Scientist: The target is a Brevibacillus protein containing a bacterial spore germination immunoglobulin-like domain: MKEDSQQAFRDVKVAESTVTYTVTGKASVFEGTYQYAVKQNGKVVAEGFGTASKGGPEWGTFTQKITIPSSKLTKNQPLTVELFEIDQESGEMKNKMVLPLK

The starting binder is a nanobody, numbered sequentially along its chain: QVQLVESGGGLVQAGGSLRLSCAASGYTLSDFRVGWFRQAPGKEREGVAAMFALDGSTLYADSVKGRFTISRDKGKNTVYLQMDSLKPEDTATYYCAAMDIDGDDKRYKHWGQGTQVTVSS

Predicted complex (target, then binder):
């Protein structure tokens, strides 16, 4: 800003505080519960879970809003989302899908 | 190496409460998702509750929602499972487990030895 401090204002800045992505699709998962992790440079910057409209073996729809504080992100670095289940008996990941975020 | 030790199990009447503890060493809470699992005799092990590392959000099995609460104390490096309104079907060995969140292999690698919870009718 060429004249951001002239009459009444000084040192004014505008910054994006969060970034939000919406991930949609269909899932066939145990009790409808899927998990997600958003990664940048091998580090998880957001994680959580959601519930599809139906549980496996049926296919349910899901809509997952993911909001990430901009302070956790590095500019000009790709983001990915991983969708998966955790097998409740073994505690191990299954059915992993990896997608770029734009 | 990550080490996990459960405590707080015991015998309790139906409708009663217990609080389990999972004390951890060899990790920081922000690096690990912590979960509680249980296994009743003759049954498959099942997940009960999990606490996500980054924001502390929680996930519960439908069978325990509204009755169980997972929490943590980062200062003591300890995760708790508060179990209220206990039912005989909650009788099981309870395990805590930890998952490295940054790896490509999402699995609970570190497991405690378990603590017994018995709910009498």
């Amino acid at each position: 800003m060429k004249e951001d401090s002239q009459q009444a204002f000084r040192d004014v800045k505008v910054a994006e505080s969060t970034v939000t992505y919406t991930v949609t699709g269909k899932a066939s998962v145990f009790e409808g519960t899927y998990q997600y992790a958003v990664k940048q440079n091998g580090k998880v910057v957001a994680e959580g879970f959601g519930t599809a409209s139906k549980g496996g073996p049926e296919w349910g729809t899901f809509t997952q809003k993911i909001t990430i504080p901009s302070s956790k992100l590095t500019k000009n670095q790709p983001l990915t989302v991983e969708l998966f289940e955790i097998d409740q008996e073994s505690g191990e990941m299954k059915n992993k899908m990896v997608l770029p975020l734009k | 190496q990550v080490q996990l030790v459960e405590s707080g199990g015991g015998l309790v009447q139906a409708g009663g409460s217990l609080r389990l503890s999972c004390a951890a060493s060899g990790y920081t809470l922000s690096d690990f998702r912590v979960g509680w699992f249980r296994q009743a005799p003759g049954k498959e092990r099942e997940g009960v509750a999990a606490m996500f590392a980054l924001d502390g959000s929680t996930l519960y099995a439908d069978s325990v929602k509204g009755r169980f609460t997972i929490s943590r104390d980062k200062g003591k490096n300890t995760v708790y499972l508060q179990m209220d309104s206990l039912k005989p079907e909650d009788t099981a060995t309870y395990y805590c487990a930890a998952m490295d969140i940054d790896g490509d292999d999402k699995r609970y690698k570190h497991w405690g030895q378990g603590t017994q919870v018995t709910v009498s009718s």

Where do they meet?

Colleague: Mostly on the target's strands, including Lys43 to Phe49, and around its Gln88 to Ser90 loop. All three of the nanobody's binding loops, the CDRs, take part, along with some framework. Structures and binding changes here are computed for each variant, not measured.

Scientist: In the first trial, is binding gained or reduced with I101H?

Colleague: Reduced, the prediction says. The binder's Ile101, in CDR3, rests against the target's Val44. The variant has no reliable pose, so its contacts are unknown, but polar histidine may be a poor partner for valine.

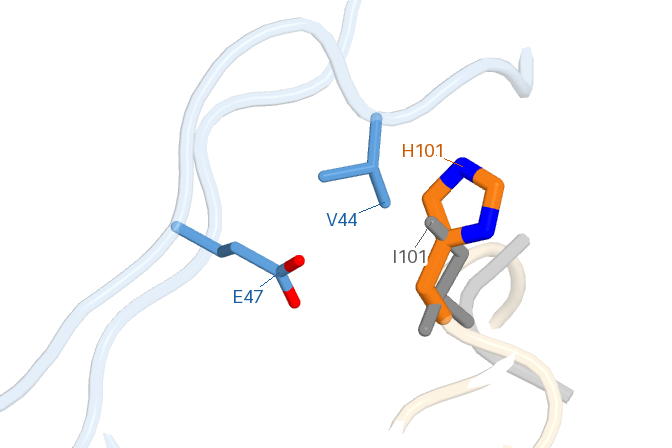
I101H overlaid on the earlier pose near target Val44 and Glu47, with the old side chain gray, the new orange and target residues blue. Only one of the repeated predictions is pictured each time, with dashes for its possible hydrogen bonds; the text counts only contacts that most of the models share.

Scientist: Does L59F+M99D sacrifice binding strength?

Colleague: Yes, predicted strength falls. Leu59 in CDR2 touches the target's Thr33 and Phe49, and Met99 in CDR3 touches its Ile86. A bulkier ring or a charge beside isoleucine could each be responsible, and no clear pose emerges to separate them.

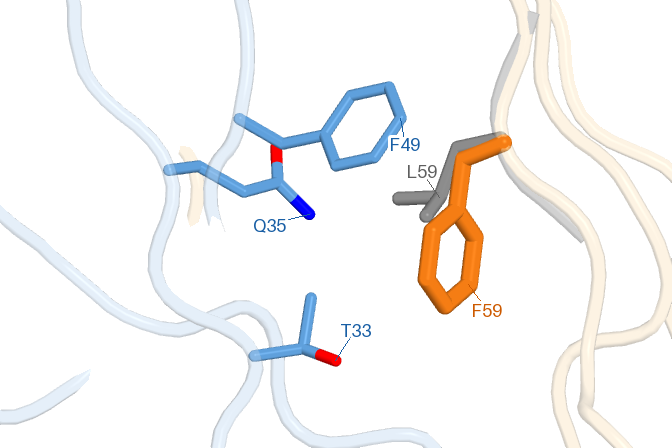
L59F overlaid on the earlier pose, with target Thr33, Gln35 and Phe49.

Scientist: Is L54A+D102E a gain-of-affinity pair?

Colleague: No, it reduces modelled affinity and leaves the placement uncertain. Leu54 in CDR2 lies along the target's Val44 to Glu47. Asp102 in CDR3 forms a salt bridge with target Lys43 and hydrogen bonds to Lys39 and the Val44 backbone. Alanine offers less surface, while the longer glutamate could misalign those bonds.

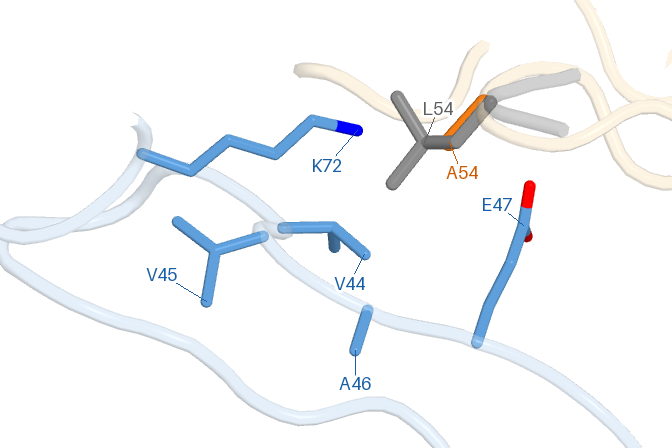
L54A overlaid on the earlier pose, with target Val44 to Glu47 and Lys72.

Scientist: What would you expect F52Y+L54I to do to binding, if anything?

Colleague: Probably weaken it. Phe52 in CDR2 covers the target's Glu47, Gly48 and Phe49, next to the stretch under Leu54. An added hydroxyl and a shifted branch are small changes, yet the model cannot settle on a complex. The fit here may be particular about shape.

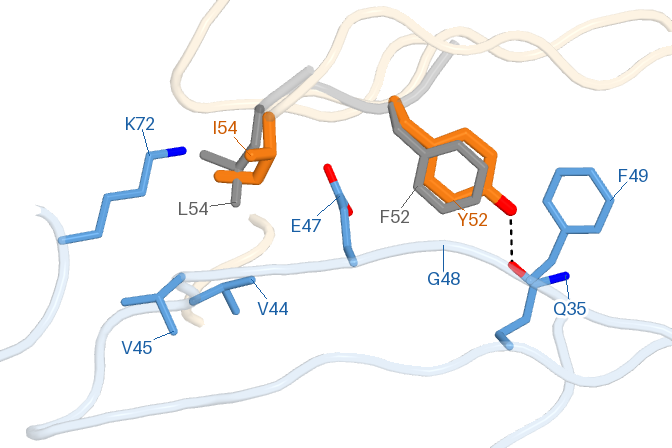
F52Y+L54I, with target residues including Val44, Glu47 and Phe49.

Scientist: Is binding gained or reduced with L54Y alone?

Colleague: Predicted binding is reduced, without a dependable pose. Besides its packing, Leu54 makes a backbone hydrogen bond to target Glu47. A large ring might not fit while keeping that backbone in place.

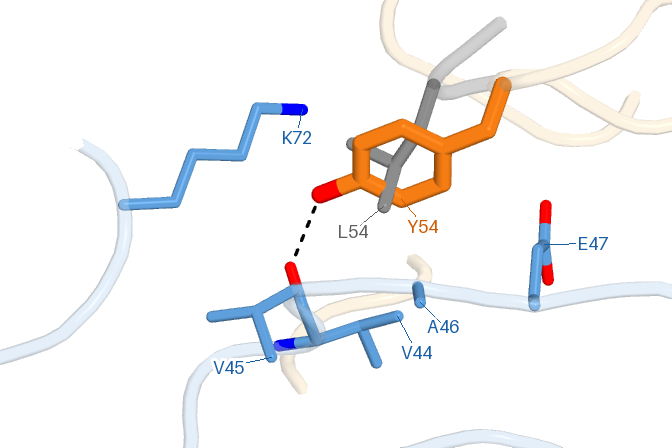
L54Y beside target Val44 to Glu47 and Lys72.

Scientist: Does R33L+M99W cost binding strength?

Colleague: Yes, in the prediction. Arg33 in CDR1 hydrogen-bonds to the target's Gln35 and pairs with its Glu47, and leucine's side chain can do neither. Tryptophan also adds bulk where Met99 meets target Ile86. The docking is unresolved, and either could be the cause.

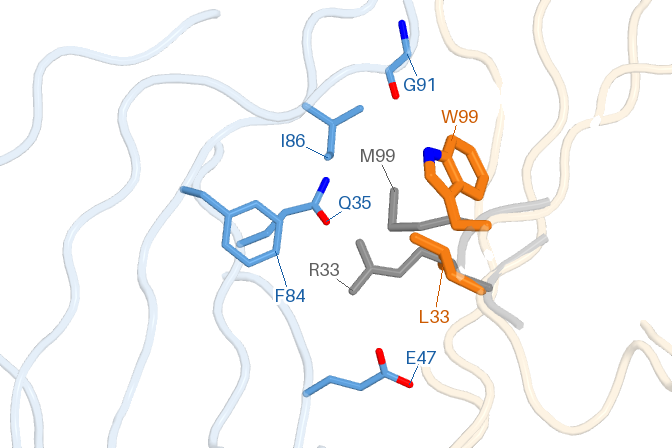
R33L+M99W overlaid on the earlier pose, with target residues including Gln35, Glu47 and Ile86.

Scientist: Is I101Y a gain-of-affinity substitution?

Colleague: No, computed affinity drops, and the binder cannot be placed with confidence. Like histidine, tyrosine puts a flat ring with a polar group where isoleucine meets target Val44. That spot may prefer a compact hydrocarbon.

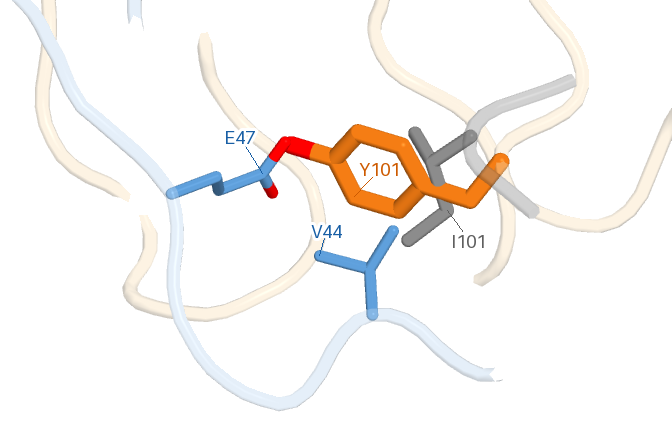
I101Y overlaid on the earlier pose, with target Val44 and Glu47.

Scientist: What do you expect from D104Y?

Colleague: Probably weaker binding. Asp104 in CDR3 forms a salt bridge with target Lys39, and its backbone bonds to Lys96. Tyrosine would relieve a like-charge approach to target Glu82 but forfeit the bridge, which may matter more. There is no trustworthy pose to check.

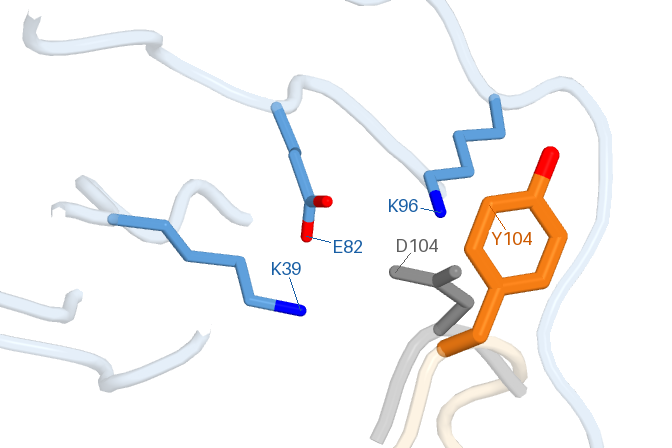
D104Y with target Lys39, Glu82 and Lys96.

Scientist: Is binding gained or reduced with R107E?

Colleague: Gained, by prediction. Arg107 in CDR3 lies against the target's Glu92 and forms a salt bridge with it. Glutamate keeps the packing but brings two negative charges together. The contacts don't explain the gain, though the bridge appears dispensable. This becomes the working design.

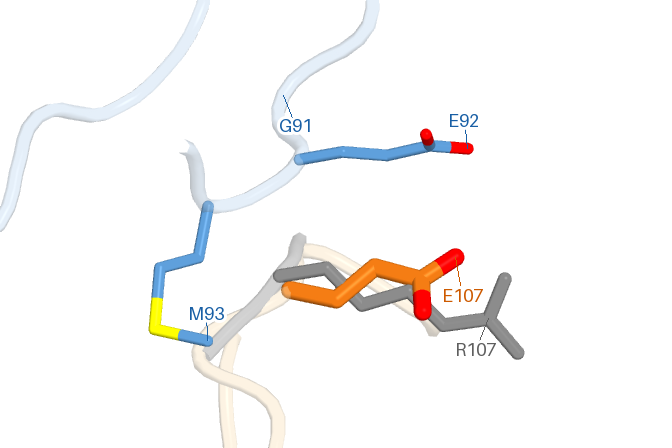
R107E beside target Gly91, Glu92 and Met93.

Scientist: On that background, does Y108K sacrifice binding strength?

Colleague: Yes, a great deal of predicted strength, and the pose becomes uncertain. Tyr108 in CDR3 sits against the target's Ile86 and Gly91, with a backbone-to-backbone hydrogen bond to the latter. Flexible, charged lysine probably cannot cover that nonpolar surface as a ring does.

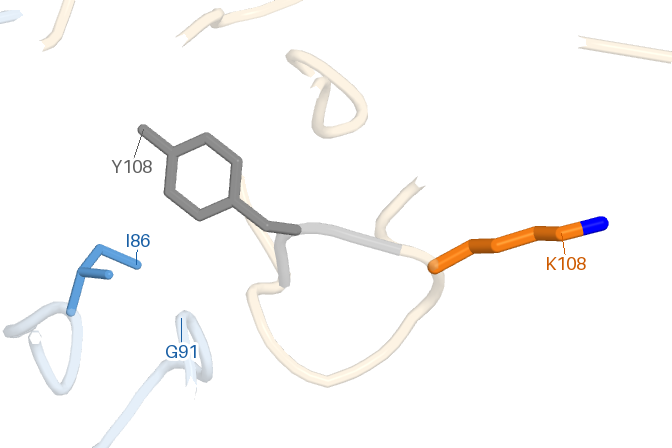
Y108K overlaid on the earlier pose, with target Ile86 and Gly91.

Scientist: Is I101H a gain-of-affinity mutation with Glu107 in place?

Colleague: No, modelled affinity falls sharply below the working design's. Ile101 still touches target Val44, and histidine again yields no reliable complex, so the preference seems to hold on both backgrounds.

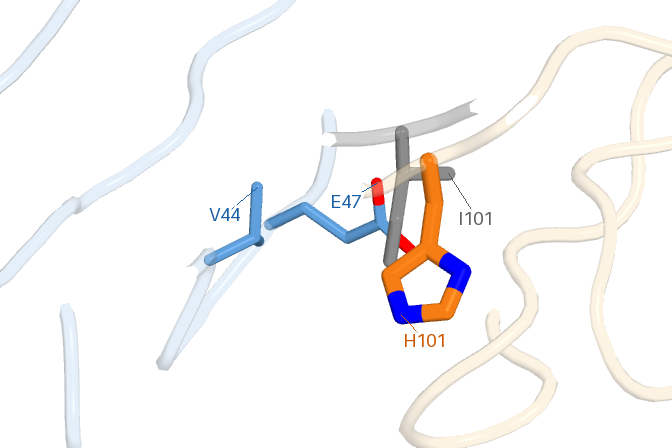
I101H near target Val44 and Glu47.

Scientist: What would you expect L54R to do?

Colleague: Probably weaken binding greatly. Arginine might in principle pair with target Glu47, but no convincing pose supports that. Every replacement so far, alone or paired, fares worse, suggesting that leucine's size and shape suit the target's Val44 to Glu47 stretch.

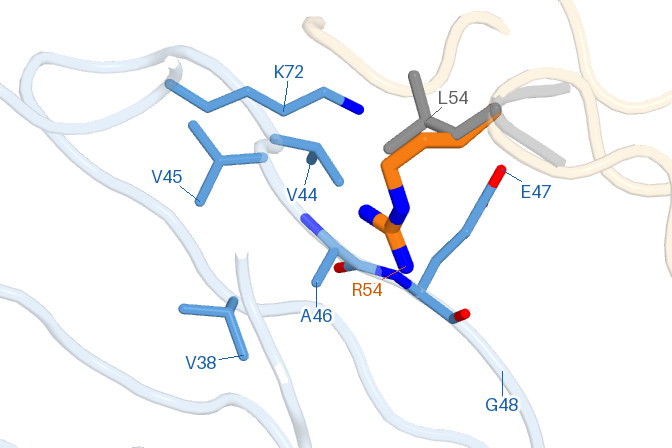
L54R overlaid on the earlier pose, with target residues including Val44 to Gly48.

Scientist: Is binding gained or reduced with I101L+D104E?

Colleague: Reduced in the model, with the arrangement left unclear. Leucine stays nonpolar for target Val44, and glutamate stays negative for target Lys39, but branching and reach change. Geometry may matter at one or both positions.

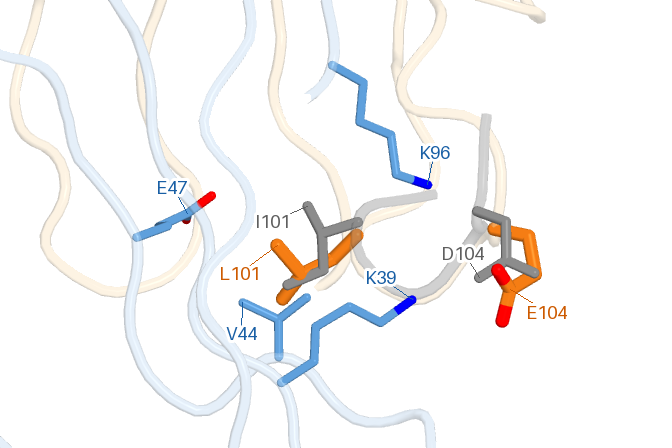
I101L+D104E with target Lys39, Val44, Glu47 and Lys96.

Scientist: Does I101Y sacrifice strength in the current working design?

Colleague: Yes, the predicted loss is large. No firm pose replaces isoleucine's contact with target Val44, and once more a ring seems ill suited to it.

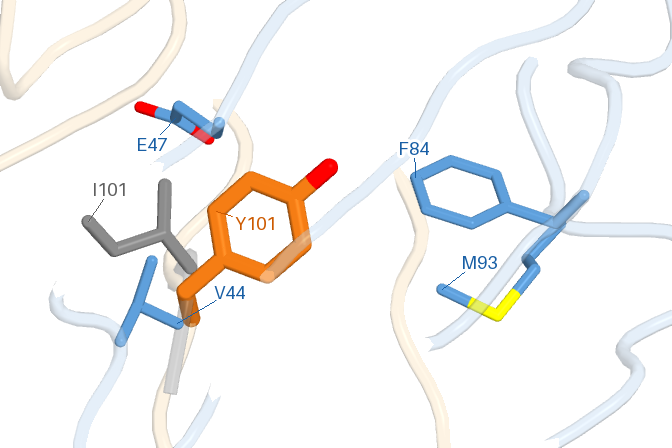
I101Y with target Val44, Glu47, Phe84 and Met93.

Scientist: Is F52T+E107N a gain-of-affinity pair?

Colleague: Yes, predicted affinity improves greatly. The smaller Thr52 still touches the target's Glu47 and Phe49, though no longer Gly48. Asn107 stays against target Glu92 without the charge repulsion and adds a hydrogen bond to the Met93 backbone. Elsewhere, binder Arg33 now reaches target Phe49, while framework Arg45 and Gly47 gain contacts with target Glu89 and Gln88, respectively. The binder may be seating more closely, but neither mutation can be credited alone. Both enter the working design.

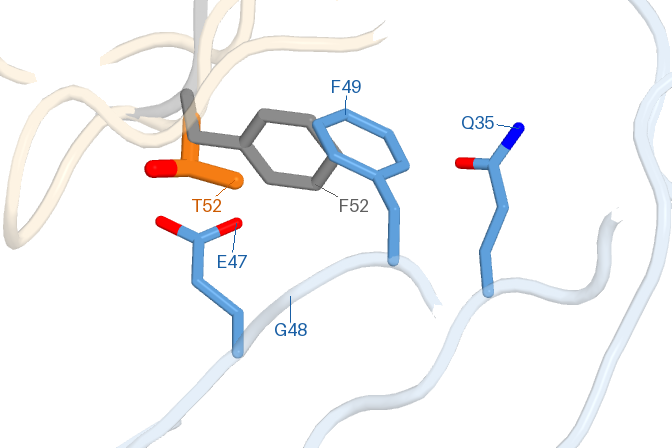
F52T with target Gln35, Glu47, Gly48 and Phe49.

Scientist: What would you expect R33Q+D102N to do to binding?

Colleague: Probably strengthen it. Gln33 gives up the salt bridge to target Glu47 but keeps the Gln35 hydrogen bond and the Phe49 contact. Asp102 no longer has its salt bridge in the working design, and Asn102 preserves its contacts with target Lys39, Lys43 and Val44. In the framework, a like-charge approach of Glu44 to target Glu89 disappears, as do hydrogen bonds to target Gln88 and Glu31. The contacts don't clearly explain the gain, but neither replaced charge seems essential. Both mutations carry forward.

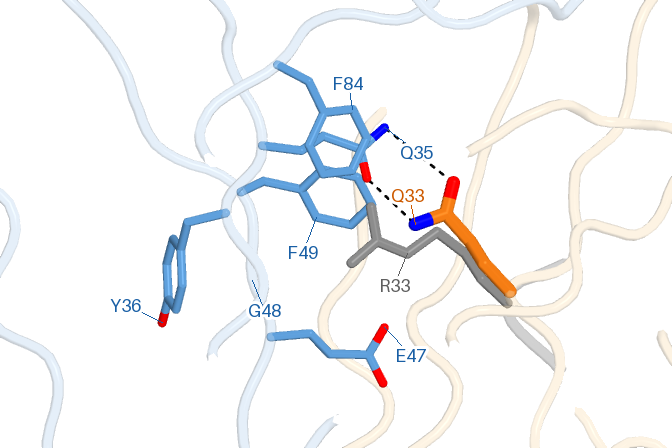
R33Q with target residues including Gln35, Glu47 and Phe49.

Scientist: Is binding gained or reduced with L59P+N102Y?

Colleague: Greatly reduced, by prediction, and no credible pose remains. Proline could distort the backbone where Leu59 meets target Thr33 and Phe49. Tyrosine could be too large for Asn102's hydrogen-bonded position beside target Lys43 and Val44. Either or both may be responsible.

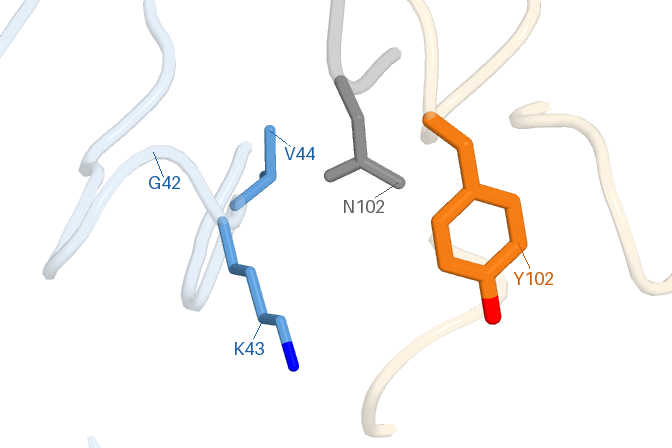
N102Y beside target Gly42, Lys43 and Val44.

Scientist: Which design comes out best overall?

Colleague: The one carrying R33Q+F52T+D102N+R107N. It has a confidently modelled interface and far stronger predicted binding than the start.

Its sequence is: QVQLVESGGGLVQAGGSLRLSCAASGYTLSDFQVGWFRQAPGKEREGVAAMTALDGSTLYADSVKGRFTISRDKGKNTVYLQMDSLKPEDTATYYCAAMDINGDDKNYKHWGQGTQVTVSS

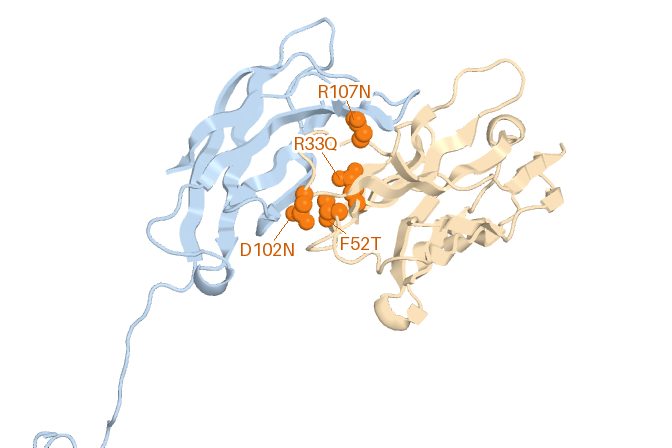
The final complex, with the target pale blue, the binder pale orange and side chains that differ from the start as orange spheres.

Scientist: What does this target want from a binder?

Colleague: The predictions favor well-fitted nonpolar side chains, with Leu54 along the target's Val44 to Glu47, Ile101 against its Val44, and Tyr108 over its Ile86 and Gly91. Leu59 and Met99 also look worth keeping, though they are only ever changed in pairs. Asp104 is favored opposite target Lys39, and the untested Lys106 supplies another salt bridge, to target Glu82.

At binder positions 33, 52, 102 and 107, the favored combination is neutral and polar. Gln33, Asn102 and Asn107 hydrogen-bond to the target's Gln35, Val44 backbone and Met93 backbone, respectively, while the small Thr52 sits against its Glu47 and Phe49.

The predictions argue against histidine or tyrosine at binder position 101, tyrosine or arginine at 54, tyrosine at 104 and lysine at 108. They favor close packing and hydrogen bonds over pairing every charge on the target.